The starting design is a nanobody (VHH) modelled against a nucleotidyltransferase family protein from Carboxydothermus, possibly a single domain of it. All structures and binding outcomes here are computed predictions, not experimental measurements.

Target sequence: MEDKNFILNKLLENKNLLKTYNVSKIGLFGSFVRNEASQTSDIDLLIDFDEPVTIFQFVELKNALEELFKRKVDLGTFDAIKPVIMENILREAIIIEGL

Starting design: QVQLVESGGGLVQAGDSLRLSCAASGRTENPVLEGWFRQALGKEREFVAVIWWSINRIYYTDSVKGRFTISRDNAKNTVYLQMNSLKPEDTAVYYCARLLRDSGYYNVGDDENYYWGQGTQVTVSS

The two are predicted to dock like this:
């Protein structure tokens, strides 16, 4: 089973993909960080961009990440974090910066 | 090293207001995250209000939204928590904290990545 380290290493190995979409920061949270993921669990990611992106570019990034991981990706932005999930994020999220 | 000193706690009545201050000294580079956490007797520490500097956003826990306001005075390197309409449920030790940048990646939930103040007691009586 892929674990949080597999996901983090894949992201770090694919900085060129992230830079293509102007990603400045990425956060991993949810079942993979908690070691509760199953073979069917989605990967929960948050992203921030250096420059604004269109909805089409956002969808393209989501699709590229899903191809990278061969798994559904639940992709959100740091700007749109709902308060209900913020406590989980502050408890568990792993952040990659400097992209 | 960063040193954080909280002030402004005390005993008040329900409905009162208090303003907490957190002054930072030492190496005071802009943090990744800073804000206020609290711990009530017999409970786990929870976030109250945070500023996420790298995305310029402020988050509040649901129970304080609309009543508490976090703010910062950059010249004084001080963060504030204005607490209005206080309730007995707000009784806790309030801590300020800063998450400083580390190279690579970091776990937001790892207390070792944070600098913590010593805490200030807020007690709200009925």
């Amino acid at each position: 089973m892929e674990d949080k380290n597999f996901i983090l290493n894949k992201l770090l190995e694919n900085k060129n993909l992230l830079k293509t979409y102007n990603v400045s920061k990425i956060g991993l949270f949810g079942s993979f960080v908690r070691n509760e993921a199953s073979q069917t669990s989605d990967i929960d990611l948050l992203i921030d961009f250096d420059e604004p992106v269109t909805i089409f570019q956002f969808v393209e990034l989501k699709n590229a990440l899903e191809e990278l991981f061969k798994r559904k990706v639940d992709l959100g932005t740091f700007d749109a974090i709902k308060p209900v999930i913020m406590e989980n994020i502050l408890r568990e999220a792993i952040i990659i910066e400097g992209l | 090293q960063v040193q954080l000193v909280e002030s402004g706690g005390g005993l008040v009545q329900a409905g009162d207001s208090l303003r907490l201050s957190c002054a930072a000294s030492g190496r005071t580079e802009n943090p990744v995250l800073e804000g206020w956490f609290r711990q009530a007797l017999g409970k786990e520490r929870e976030f109250v209000a945070v500023i996420w500097w790298s995305i310029n956003r402020i988050y509040y826990t649901d129970s304080v939204k609309g009543r508490f306001t976090i703010s910062r005075d950059n010249a004084k390197n001080t963060v504030y928590l204005q607490m209005n309409s206080l309730k007995p449920e707000d009784t806790a030790v309030y801590y300020c904290a800063r998450l400083l940048r580390d190279s690579g990646y970091y776990n937001v939930g790892d207390d070792e990545n944070y600098y913590w103040g010593q805490g200030t007691q807020v007690t709200v009586s009925s």

Numbering is sequential along each chain rather than by an antibody scheme. The binder's CDR3 runs along a target strand, with backbone hydrogen bonds from Tyr106 to target Ile95 and from Val108 to target Ala93, while its Arg101 forms a salt bridge with target Glu97. Binder Phe47, Val50, Trp52 and Tyr59 cover a hydrophobic patch that includes target Phe78, Met86, Ile89 and Leu90. Each design mutates the parent sequence, meaning the best binder so far.

The first design combines Val50→Phe and Ser54→Ala in CDR2. Val50 rests on target Leu90, and Ser54 grazes target Lys25 and Glu97. The pair is predicted to bind much more weakly. No reliable pose emerges, though phenylalanine may be too large for the space against Leu90.

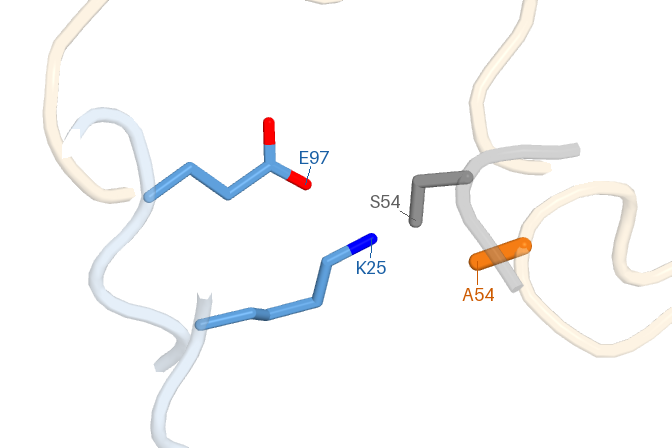
Ser54→Ala beside target Lys25 and Glu97, with the old side chain gray, the new one orange and target residues blue. Dashes in these pictures mark polar contacts in a single prediction; the description keeps to bonds found in a majority of the models.

Ser54→Thr comes next with Ile55→Tyr, replacing the same serine and an isoleucine that lies against target Lys25 and Phe78. The calculation strongly disfavors this design. Its placement is uncertain, but both side chains grow and could crowd this turn of CDR2.

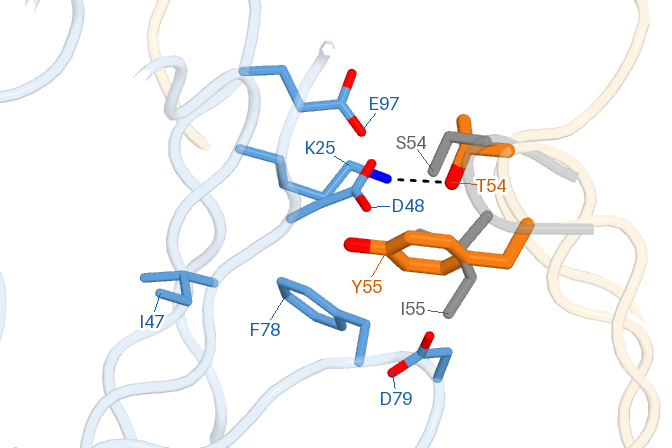
Ile55→Tyr and Ser54→Thr near target Lys25, Phe78, Asp79 and Glu97.

Another design pairs Ser54→Ala with Asn107→Ser in CDR3, where the asparagine contacts target Ile94. It scores below the parent sequence. Shortening both side chains may give up small contacts, although there is no dependable structure to confirm this.

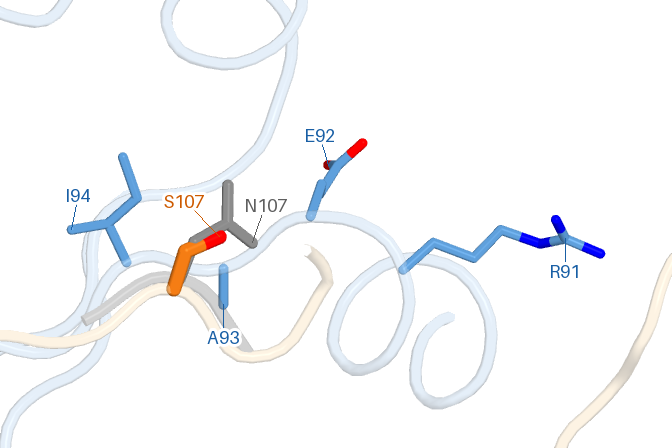
Asn107→Ser beside target Arg91, Glu92, Ala93 and Ile94.

Ile55→Leu alters the contact with target Lys25 and Phe78, while the accompanying Val108→His replaces a valine nestled among target Leu90, Ala93 and Ile95. The result is a far poorer predicted binder. Its pose is unresolved, but a polar ring plausibly fits badly in the valine's small nonpolar site.

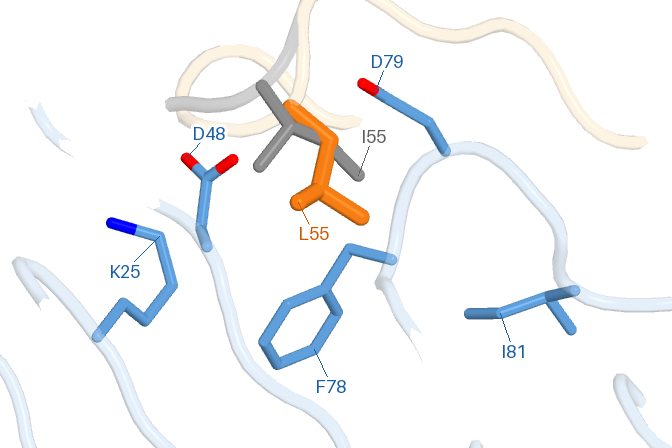
Ile55→Leu, overlaid on the parent pose, near target Lys25, Phe78 and Asp79.

Tyr106→Trp and Gly109→Tyr both enlarge CDR3 residues. Tyr106 lies across target Ile95 and Glu97 and hydrogen-bonds to the glutamate, while Gly109 skims target residues Leu90 through Ala93. The combination is computed to be very unfavorable, and no convincing complex forms. Losing the tyrosine hydroxyl could be responsible, as could forcing a ring into the glycine's place.

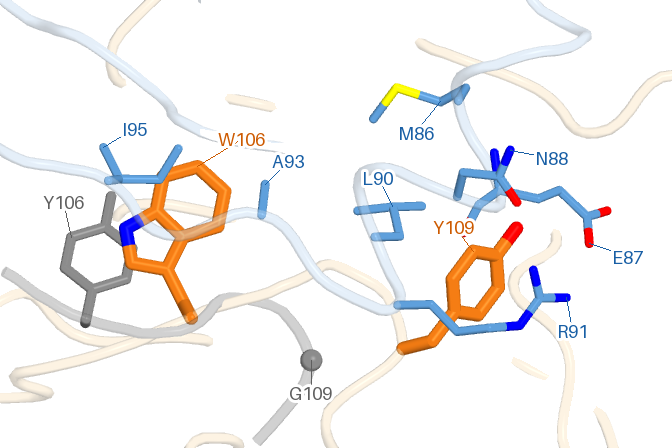
Tyr106→Trp and Gly109→Tyr, overlaid on the parent pose, near target Leu90, Arg91, Ala93 and Ile95.

Arg101→Tyr with Tyr106→His changes both the salt bridge and the tyrosine hydrogen bond to target Glu97. This design scores far below the parent sequence. The new contacts cannot be assigned, but poorer support for the glutamate's charge is a reasonable explanation.

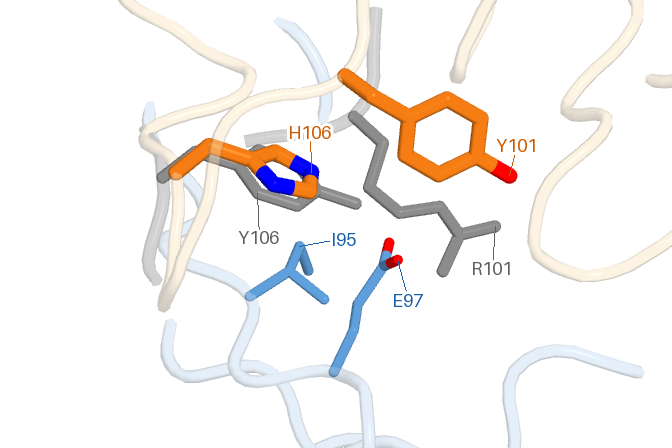
Tyr106→His and Arg101→Tyr with target Ile95 and Glu97.

Tyr106→Met, on its own, replaces the ring over target Ile95 and Glu97 with a flexible chain. Binding is predicted to be much weaker, with no well-defined pose. Methionine can make the same backbone bonds, so the tyrosine's ring, its hydroxyl or both probably matter.

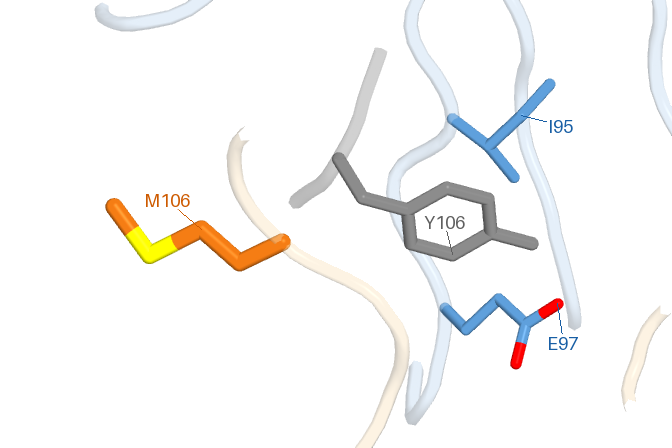
Tyr106→Met, overlaid on the parent pose, with target Ile95 and Glu97.

Pro31→Leu changes a CDR1 residue with no lasting target contact, and Gly104→Pro changes a CDR3 glycine that brushes target Ile95, Ile96 and Glu97. Together they are predicted to bind more tightly, and both enter the parent sequence. Pro104 makes a backbone hydrogen bond with target Glu97, necessarily as the acceptor, while Leu31 remains unengaged. Binder Trp52 gains contact with target Leu90, though Tyr59 and Val108 lose their packing against target Ile81 and Ala93, respectively. Proline may hold the loop in a shape that extends the strand pairing, but the two mutations are not tested separately.

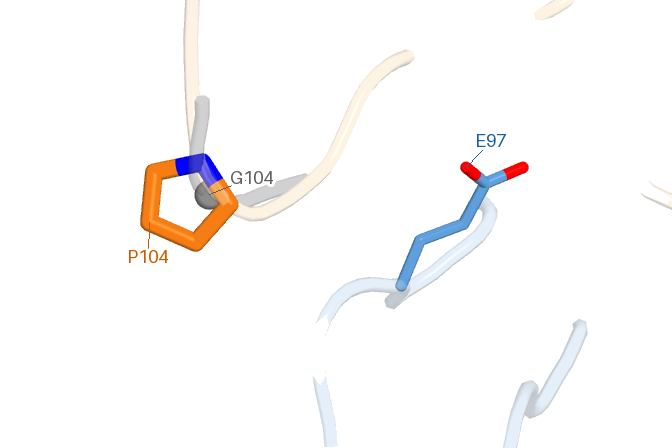
Gly104→Pro beside target Glu97.

Leu33→Ser is combined with Tyr59→Trp. Leu33 lightly touches target Leu90, while Tyr59 leans on target Met86 and hydrogen-bonds to the backbone of target Phe78. The design is heavily disfavored by the calculation. Trp59 keeps the Met86 contact without the hydrogen bond, and Ser33 has no stable partner. In CDR3, Asn107 and Gly109 gain bonds to the target backbone at Glu92 and Leu90, but Pro104 loses its bond to target Glu97 and Val108 leaves target Ile95. Either mutation may shift how the binder sits on the strand.

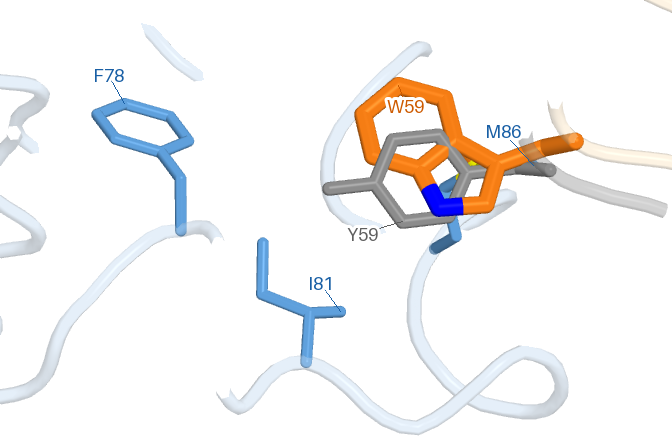
Tyr59→Trp with target Phe78, Ile81 and Met86.

Arg57→Tyr and Gly109→Ile replace an arginine now salt-bridged to target Asp79 and the glycine near target Leu90 through Ala93. This is a much poorer predicted binder, with no trustworthy placement. The lost charge pair is one possible cause. Crowding at position 109 is another, consistent with the earlier design carrying tyrosine there.

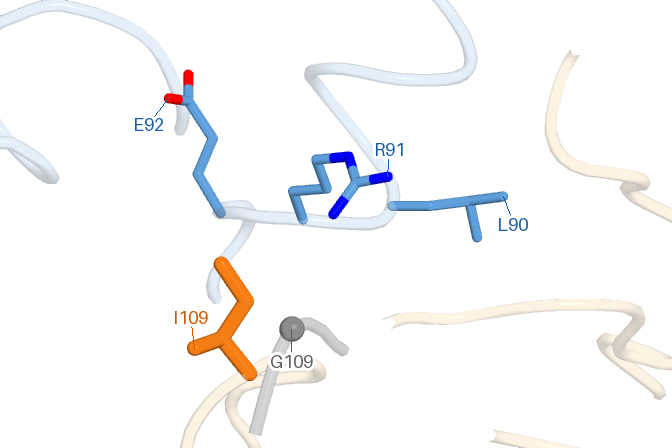
Gly109→Ile near target Leu90, Arg91 and Glu92.

Ser54→Ile and Tyr59→Met each remove a hydroxyl. In the current parent, Ser54 hydrogen-bonds with target Lys25 and Glu97, and Tyr59 with the backbone of target Phe78. The pair is computed to be highly unfavorable. The geometry is uncertain, but neither new side chain can replace a hydroxyl's hydrogen bonding, which may explain the loss.

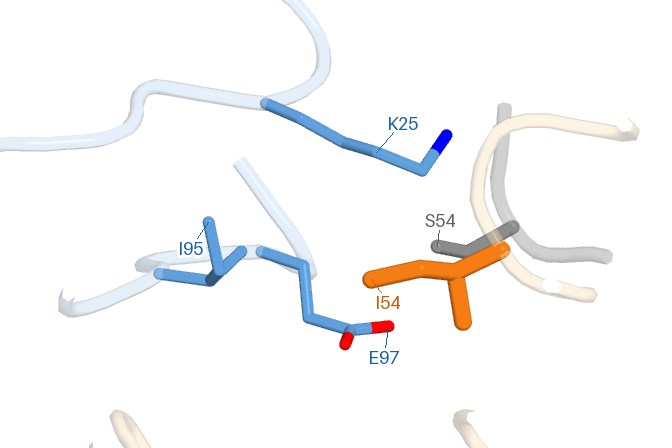
Ser54→Ile with target Lys25, Ile95 and Glu97.

Tyr105→Asp and Asn107→Leu change the tyrosine covering target Leu12, Ile94 and Ile96 and the asparagine beside target Ile94. The design scores well below the parent sequence by a wide margin and cannot be positioned reliably. Placing a charge against that hydrophobic cluster is a likely cost, though the leucine may contribute.

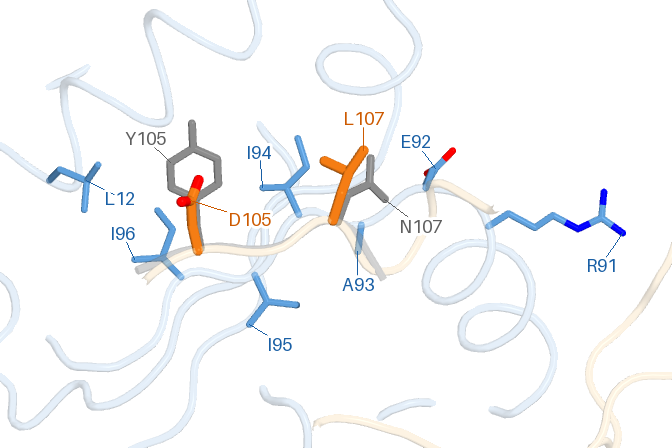
Asn107→Leu and Tyr105→Asp near target Leu12, Ile94 and Ile96.

Leu33→Pro and Pro104→Asp alter the leucine at the fringe of target Leu90 and the proline bonded to the backbone of target Glu97. The design is predicted to bind far more weakly, and its pose is unclear. Aspartate could loosen CDR3 and repel the glutamate, while proline at position 33 could distort the binder's backbone.

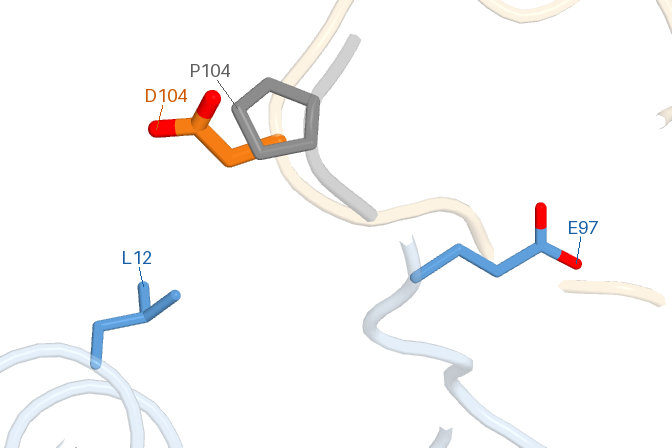
Pro104→Asp with target Leu12 and Glu97.

Arg101→Gly alone removes the side chain that lies against target Glu97 and pairs with its charge. The calculation strongly disfavors it. Gly101 makes no persistent contact, and the interface otherwise holds, with binder Val108 regaining its packing against target Ala93. This points to the salt bridge as important, although glycine may also make the loop too flexible.

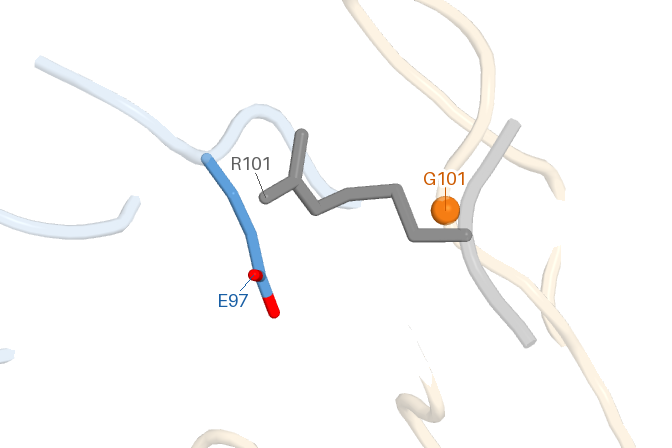
Arg101→Gly beside target Glu97.

Tyr105→Ile puts a smaller, branched side chain where the ring meets target Leu12, Ile94 and Ile96. This design is predicted to bind much more tightly and becomes the parent sequence. Ile105 keeps the Leu12 and Ile96 contacts and gives up Ile94. Elsewhere, binder Tyr59 and Asp62 pick up target Ile81 and Pro83, respectively, and Trp52 releases target Leu90. The contacts alone do not explain so large a gain. Isoleucine may fit the aliphatic cluster more comfortably, and its preference for extended backbones may support the strand pairing.

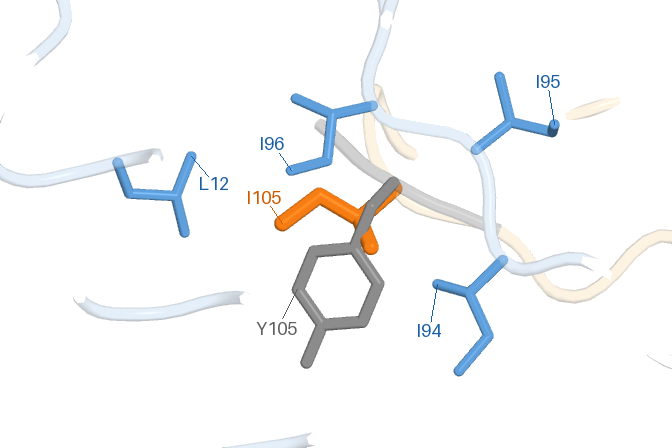
Tyr105→Ile with target Leu12, Ile94, Ile95 and Ile96.

Tyr106→Asp replaces the neighboring tyrosine, which still spans target Ile95 and Glu97. The mutation is computed to be very unfavorable and yields no credible pose. Repulsion from the glutamate is possible, but the methionine result suggests that losing the tyrosine is costly in itself.

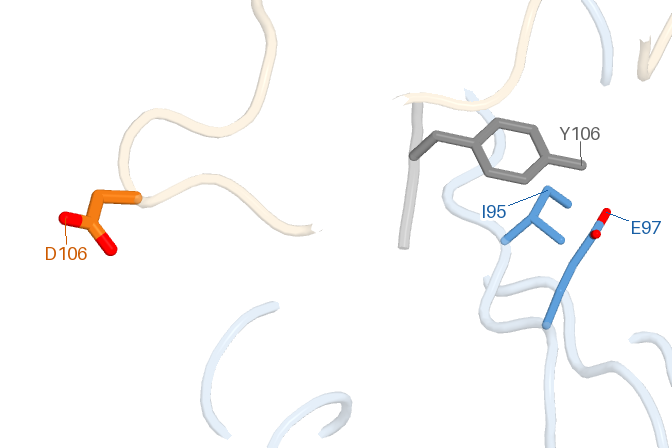
Tyr106→Asp, overlaid on the parent pose, with target Ile95 and Glu97.

Ile55→Val and Tyr114→Trp change an isoleucine now resting on target Phe78 and a CDR3 tyrosine without a consistent target partner. The design scores above the parent sequence, and both mutations are kept. Val55 touches target Lys25 as well as Phe78, and Trp114 reaches target Leu90, joined there by binder Phe37. Binder Phe47 adds target Pro83, while binder Glu46 comes close to the like charge of target Glu87. Fuller burial of Leu90 is a plausible benefit, but neither mutation can be credited alone.

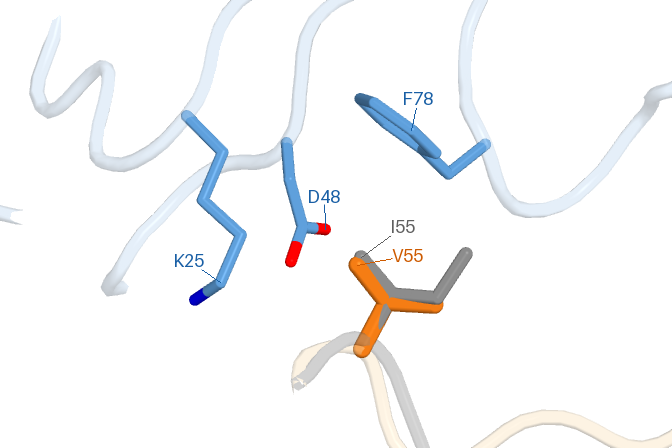
Ile55→Val with target Lys25, Asp48 and Phe78.

The best design overall carries Pro31→Leu, Ile55→Val, Gly104→Pro, Tyr105→Ile and Tyr114→Trp. It is a far better predicted binder than the start, and its interface is modelled with confidence.

Final design: QVQLVESGGGLVQAGDSLRLSCAASGRTENLVLEGWFRQALGKEREFVAVIWWSVNRIYYTDSVKGRFTISRDNAKNTVYLQMNSLKPEDTAVYYCARLLRDSPIYNVGDDENWYWGQGTQVTVSS

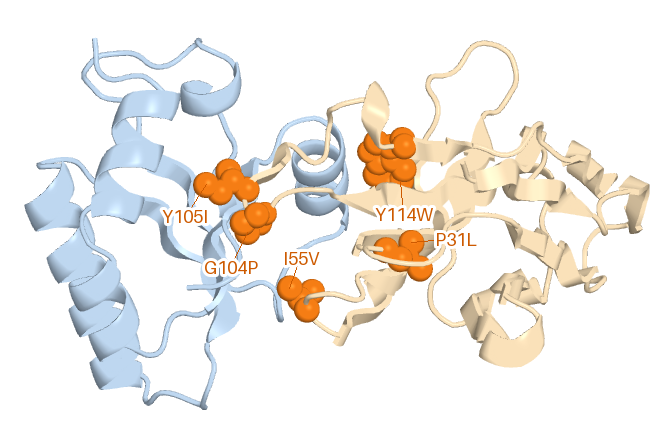
The whole final complex, with the target pale blue, the binder pale orange and side chains that differ from the start as orange spheres.

Against this target, the predictions favor a CDR3 whose backbone pairs with target Ala93, Ile95 and Glu97 through binder positions 108, 106 and 104. Single mutations give the clearest guidance: arginine at 101 for target Glu97, tyrosine at 106 over target Ile95 and Glu97, and a compact hydrophobe such as isoleucine at 105 against target Leu12 and Ile96. Paired mutations lend weaker support to proline at 104, valine at 108, the hydroxyls of Ser54 and Tyr59, and Arg57 opposite target Asp79. The favored model also covers the target's Phe78, Met86 and Leu90 patch with binder Phe37, Phe47, Trp52, Val55 and Trp114. The predictions disfavor replacing Tyr106 or removing the Arg101 side chain and, more tentatively, putting acids at binder positions 104 and 105 or extra bulk at 50, 54, 108 and 109.